Reshaping a minibinder against the fine tangled pili major subunit

The surface we are looking at belongs to the fine tangled pili major subunit of Haemophilus ducreyi. It is mostly helical, with a few adjoining loops, and it mixes hydrophobic side chains with histidines, glutamates and other polar groups. Across it lies a minibinder of 85 residues.

Here is the target: MRSKTITFPVLKLTGQSQALTNDMHKNADHTVPGLTVATGHLIAEALQMRLQGLNELALILKHAHWNVVGPQFIAVHEMLDSQVDEVRDFIDEIAERMATLGVAPNGLSGNLVETRQSPEYPLGRATAQDHLKLIDLYYSHNIEAHRVVLEHNGHLDPISEDLLVAQTRSLEKLQWFIRAHLDNGNGNI

And here is the starting binder: GMTVEEMFARATALFKSGTGDPAEIEELARLIRTFNASATPAQAERVADLALQGDREDLAVALPFLAGTSAFRSIARRRFGLRRR

Structure prediction before any mutation:
Amino acid sequence: MRSKTITFPVLKLTGQSQALTNDMHKNADHTVPGLTVATGHLIAEALQMRLQGLNELALILKHAHWNVVGPQFIAVHEMLDSQVDEVRDFIDEIAERMATLGVAPNGLSGNLVETRQSPEYPLGRATAQDHLKLIDLYYSHNIEAHRVVLEHNGHLDPISEDLLVAQTRSLEKLQWFIRAHLDNGNGNI
Amino acid sequence: GMTVEEMFARATALFKSGTGDPAEIEELARLIRTFNASATPAQAERVADLALQGDREDLAVALPFLAGTSAFRSIARRRFGLRRR
């Protein structure tokens, strides 16, 4: 036999399946009572910024959960997975608020890669200390990004503001757990 | 075509009008996406300058407008964030 080709299944949308994508719409023609449509959709676009950031954070936390080795392994392995669960709850809250405001949340991987504002987290086996030092930076980035959206967009919708305030409080607590592992005992990281 | 100054001015005008017109609402979303996809760092800084010279609502529009640009993290931290004096 002359061919040594390895094939892998590839999904192609055909004419009928491709036509289904024409029935998918990003925005409703409405929002919630008490907001103008422009306001509701603008705050939803600000929430999209935080949806992307938290999706990446959840992936980073799960990646480190799989790749931590060495001292403190079991404590950090389990802590990071618990934090993934909390961050995923925040992701769902943001996405459903966006949908409520009349904008389709975009949690798709292509959009995340195209729009992320941080470097990609490195692949690799590493100690808890090494992973947590990087994770601390990604937590700071996400907390600061939440606070920037609160500062400039929070007034548009008190309900969305309340959601982000509560999440910011929780994210700061999650980061405290990270930093407690990094503290040298004298308050230095 | 439109300059980034014109794009931002149009977006802010659409937002401030409180439009209920579906075509205008879609235009606002499209301006945000277009700027995110194509703006250079210099163009992003220029929009940040315009937003900071404007009112509170200009700043509210600017954040989603800048979000996908390569310069956003630096601009947001320096110009719009908690570190601003």
């Amino acid at each position: 036999m002359r061919s040594k080709t390895i094939t892998f299944p590839v999904l192609k949308l055909t004419g009928q399946s491709q036509a289904l994508t024409n029935d998918m719409h990003k925005n409703a023609d409405h929002t919630v009572p008490g907001l103008t449509v422009a306001t509701g959709h603008l705050i939803a676009e600000a929430l999209q910024m935080r949806l992307q950031g938290l999706n990446e954070l959840a992936l980073i936390l799960k990646h480190a959960h799989w790749n931590v080795v060495g001292p403190q392994f079991i404590a950090v392995h389990e802590m990071l997975d618990s934090q993934v669960d909390e961050v995923r709850d925040f992701i769902d809250e943001i996405a459903e608020r966006m949908a409520t405001l009349g904008v389709a949340p975009n949690g798709l991987s292509g959009n995340l890669v195209e729009t992320r504002q941080s470097p990609e987290y490195p692949l690799g086996r590493a100690t808890a200390q090494d992973h947590l030092k990087l994770i601390d930076l990604y937590y700071s980035h996400n907390i600061e990004a939440h606070r920037v959206v609160l500062e400039h967009n929070g007034h548009l919708d008190p309900i969305s503001e309340d959601l982000l305030v509560a999440q910011t409080r929780s994210l700061e607590k999650l980061q405290w757990f990270i930093r407690a592992h990094l503290d040298n005992g004298n308050g230095n990281i | 075509g439109m300059t980034v100054e014109e794009m931002f001015a149009r977006a802010t005008a659409l937002f401030k009008s409180g439009t209920g017109d579906p075509a205008e609402i879609e235009e606002l979303a499209r301006l945000i996406r277009t700027f995110n996809a194509s703006a250079t760092p210099a163009q992003a800084e220029r929009v940040a300058d315009l937003a900071l010279q404007g009112d509170r609502e200009d700043l509210a529009v600017a954040l989603p407008f800048l979000a996908g640009t390569s310069a956003f993290r630096s601009i947001a931290r320096r110009r719009f964030g908690l570190r601003r004096r």

At the outset, the binder's first two helices cover the region around target V37 and L42, while its fourth and fifth reach target M49, Q117 and the stretch from R147 to L156. Each step edits the running best and is compared with it. Every structure and every change in binding is a computational prediction, unconfirmed by measurement.

We begin with L59->S in the fourth helix and T69->N in the loop after it. The binder bearing these edits is predicted to engage the target less tightly than the running best does. Binder L59 only grazes target H152, and binder T69 has no lasting contact, yet the edited binder cannot be placed reliably on the target. The contacts do not explain this, and we keep the starting design.

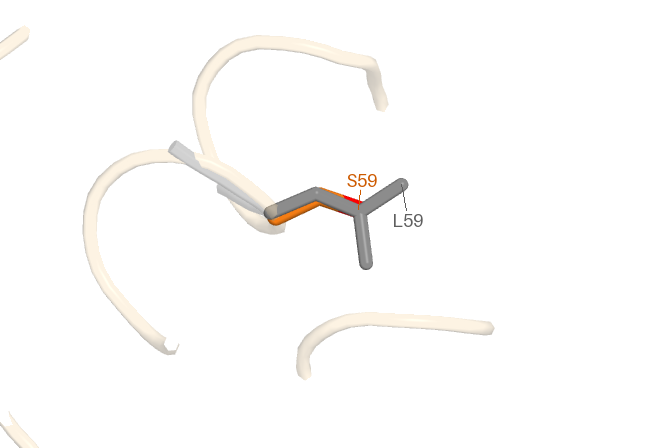
The L59->S site, with the old binder laid onto the new pose, old side chain gray and new orange; target residues, blue in other close-ups, are too distant to draw. The close-ups each come from a single predicted structure, whose polar contacts are dashed; some don't hold up in repeat predictions, and the text doesn't count them.

The next step pairs I25->V with A29->L, both in the second helix. Should the binder carry them, its predicted affinity will rise. Binder V25 keeps the contact with target V37 and adds target H41. At binder position 29, alanine hardly reaches target N27, whereas leucine rests against target H41 and E45. Binder R33 also gains a salt bridge to target E45. The longer side chain plausibly fills a gap, though this step cannot divide the credit. Both edits go forward.

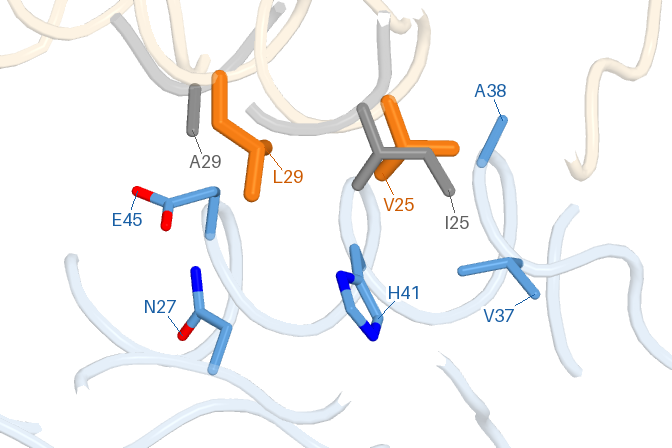
I25->V and A29->L, with target N27, V37, A38, H41 and E45.

With R73->V, in the fifth helix, the modelled binder grips the target about the same. In the running best, the arginine only brushes target Q117. The valine leans on target H141, while binder L63 loses touch with target M49 and V149 and new contacts appear elsewhere. Gains and losses may cancel, and R73 stays.

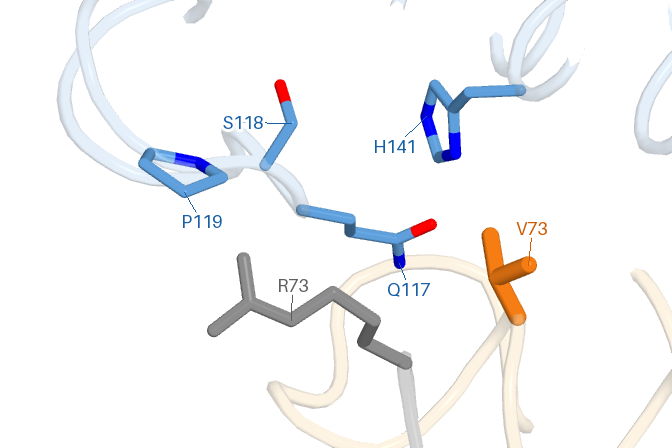
R73->V, with target Q117, S118, P119 and H141.

With F15->V, in the first helix, the binder is expected to bind less tightly. The phenylalanine spreads across target A38, T39, L42 and L156, and valine reaches only L42 of that group. A small branched side chain seems unable to span this largely hydrophobic patch as the ring does. We keep F15.

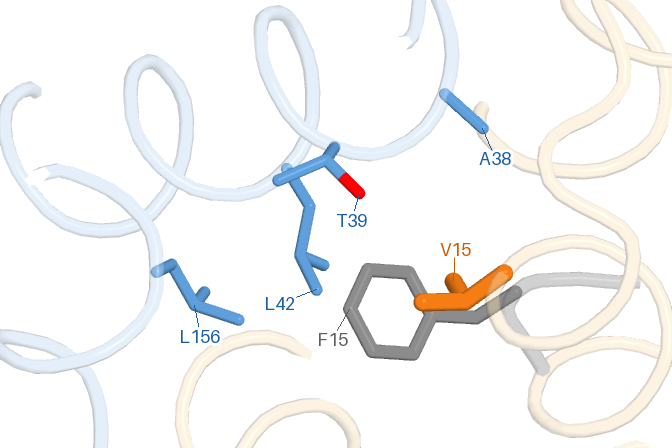
F15->V, with target A38, T39, L42 and L156.

Here L29->A and R73->V are examined together. Predicted binding is diminished by them. Binder A29 gives up target H41 and E45 for a faint touch on target N27, and the salt bridge from binder R33 disappears. Binder V73 settles against target Q117. Since R73->V alone makes little difference, suspicion falls on the missing leucine. Neither edit is kept.

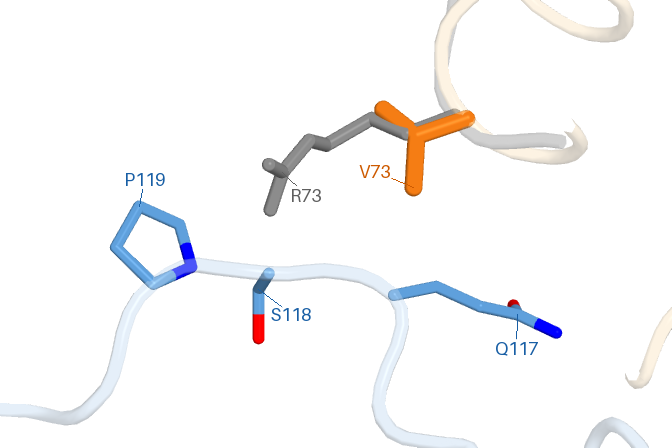
R73->V, with target Q117, S118 and P119.

Now to the fourth helix and R56->A. The binder bearing it is computed to engage the target less tightly than the running best does. The arginine lies along target H155 and hydrogen-bonds to it, while alanine finds no steady partner. Neighbouring binder E57 loses its own hydrogen bond to that histidine, so this edge of the interface appears to loosen. R56 remains.

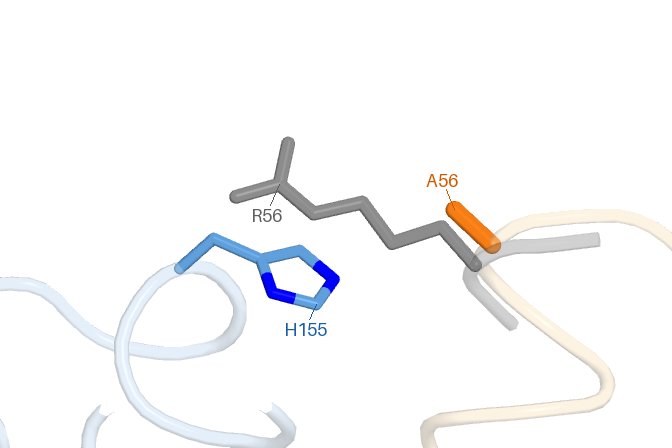
R56->A, with target H155.

Should the binder carry D58->E, in the same helix, its computed affinity will fall. The charge is unchanged, and neither side chain holds a contact with the target. Yet binder F15 loses target L156, and binder E57 loses its hydrogen bond to target H155. The effect may be indirect, but the contacts do not tell us how. We stay with D58.

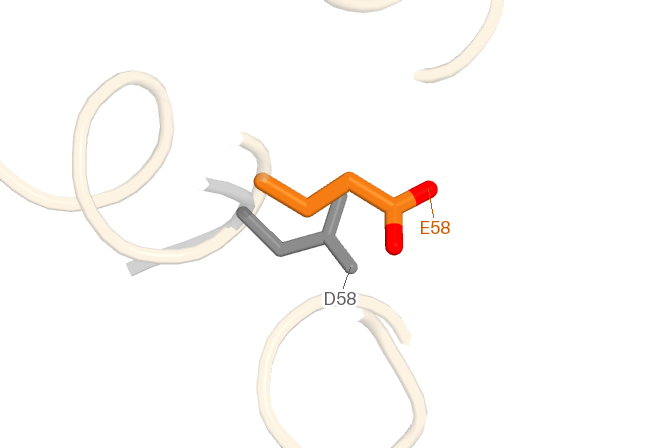
D58->E, with no target residue near enough to draw.

With L63->W, also in the fourth helix, the modelled binder grips the target slightly worse. Leucine nestles among target M49, V148, V149 and H152. Tryptophan keeps target V148 and H152, and adds a hydrogen bond to the histidine, but lets go of the others. The broad, rigid ring probably fits this hydrophobic spot less well, and L63 is retained.

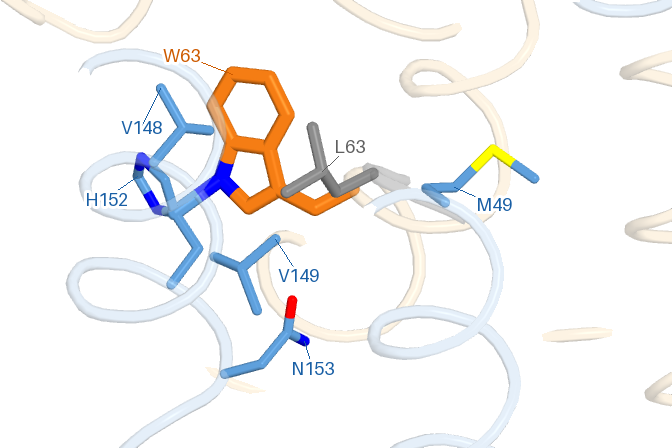
L63->W, with target M49, V148, V149, H152 and N153.

With G20->D, in the loop between the first two helices, the binder is expected to bind far more tightly. Glycine scarcely meets target V37. Aspartate sits against that valine and hydrogen-bonds to its backbone. A short carboxylate is a good partner for an exposed backbone amide, and it may pin this loop to the target. D20 joins the running best.

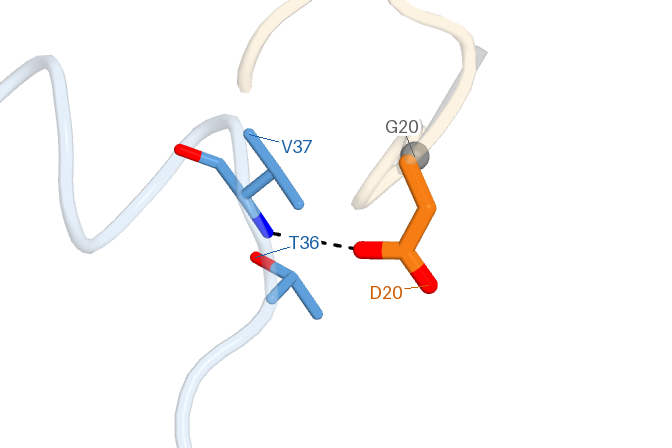
G20->D, with target T36 and V37.

Here we examine D20->Y in that loop together with A60->Q in the fourth helix. Predicted binding is greatly diminished by the pair. Beforehand, binder D20 holds target V37, while binder A60 touches target L156 and makes a backbone hydrogen bond to target N153. Afterwards, there is no trustworthy placement of the binder. Tyrosine may forfeit the loop's hydrogen bond, or glutamine may crowd a close approach, and we cannot separate the two. Both are set aside.

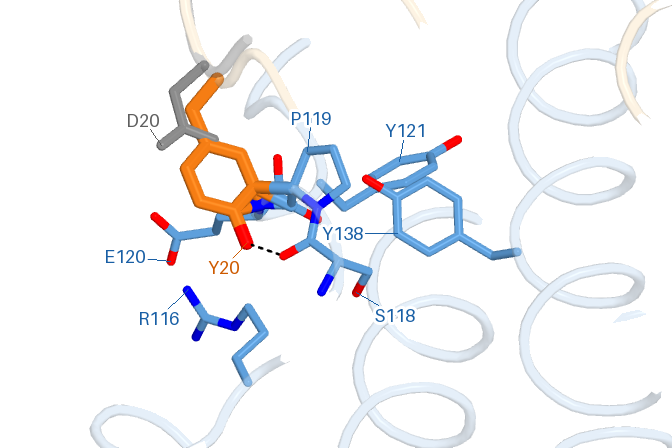
D20->Y, with the old binder laid onto the new pose, and target R116, S118, P119, E120, Y121 and Y138.

Next is L29->A on its own. The binder bearing it is predicted to engage the target far less tightly than the running best does. Leucine's packing against target H41 and E45 gives way to glancing contact with target N27 and E45. Binder R73 picks up contacts elsewhere, apparently without making up the loss. This step isolates binder position 29 and supports the idea that its side chain needs reach. L29 is kept.

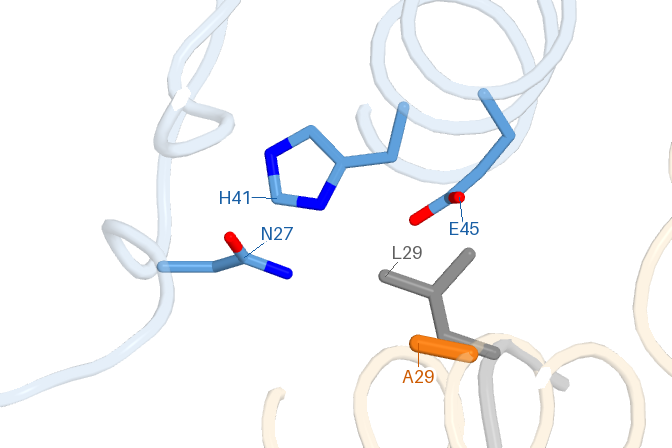
L29->A, with target N27, H41 and E45.

Should the binder carry R56->L, its predicted affinity will fall steeply. Leucine cannot supply the arginine's side-chain hydrogen bond to target H155, and it only skims that residue. Hydrophobic bulk seems a poor substitute at this polar spot on the fourth helix, and the running best stands.

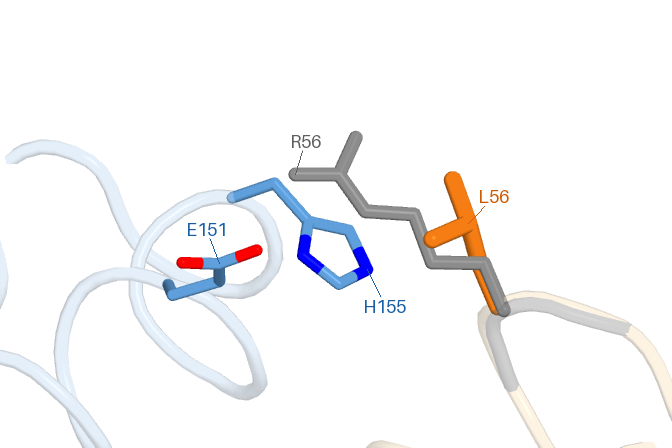
R56->L, with target E151 and H155.

With R56->E, the modelled binder grips the target far worse. Like arginine, glutamate lies against target H155 and hydrogen-bonds to it, so that contact alone cannot explain the preference. Charge may matter: target E151 is nearby, and alanine, leucine and glutamate all remove a positive charge that could complement it. Some packing also slips, including binder A60 against target L156. Again we keep R56.

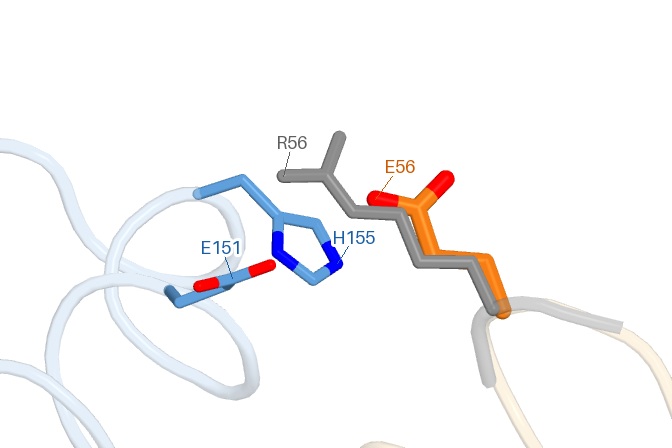
R56->E, with target E151 and H155.

With L29->H, in the second helix, the binder is expected to bind slightly more tightly. Histidine preserves leucine's packing against target H41 and E45, extends it to target V103, and hydrogen-bonds to target N27, H41 and E45. It seems to offer reach along with a polarity that suits these neighbours. The cost of stripping water from polar groups may be why the gain is small. This edit is kept.

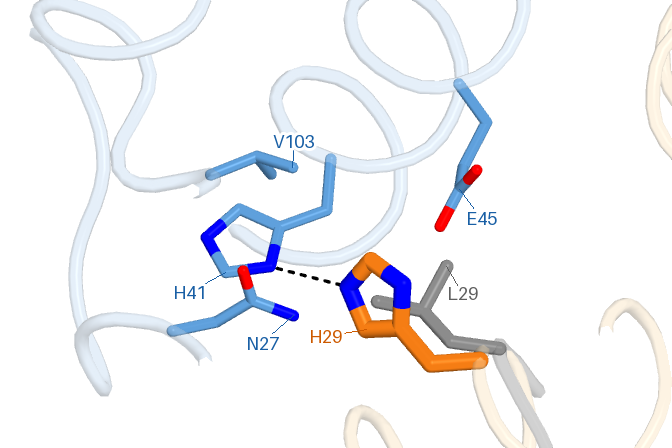
L29->H, with target N27, H41, E45 and V103.

That gives us the best design of the series, which differs from the start by G20->D, I25->V and A29->H and is predicted to bind far better.

Its sequence is: GMTVEEMFARATALFKSGTDDPAEVEELHRLIRTFNASATPAQAERVADLALQGDREDLAVALPFLAGTSAFRSIARRRFGLRRR

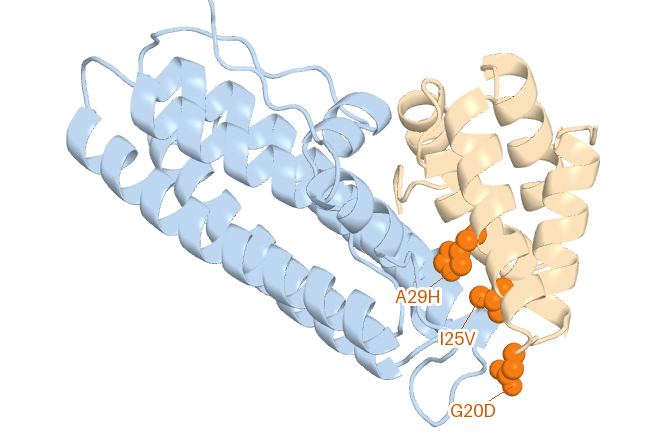
The whole final complex, target pale blue and binder pale orange, with the side chains that differ from the start as orange spheres.

So what does this target want from a binder? The predictions favor hydrophobic side chains of a matching shape: a broad ring at binder position 15, across target A38, T39, L42 and L156, and leucine at binder position 63, among target M49, V148, V149 and H152. Around these they favor well-placed polar groups. That means aspartate at binder position 20 for the backbone of target V37, and arginine at binder position 56 beside target H155. Binder position 29 needs enough length to reach target H41 and E45, with histidine a little ahead of leucine. Binder V25 and A60 also make contact but are never edited alone, and the contacts of binder P64, F72 and F80 go untested.

The predictions argue against shrinking binder positions 15 or 29, against exchanging binder R56 for a neutral or acidic residue, and mildly against tryptophan at binder position 63. They also counsel care with residues such as binder D58, where even a conservative edit with no steady target contact lowers the computed affinity.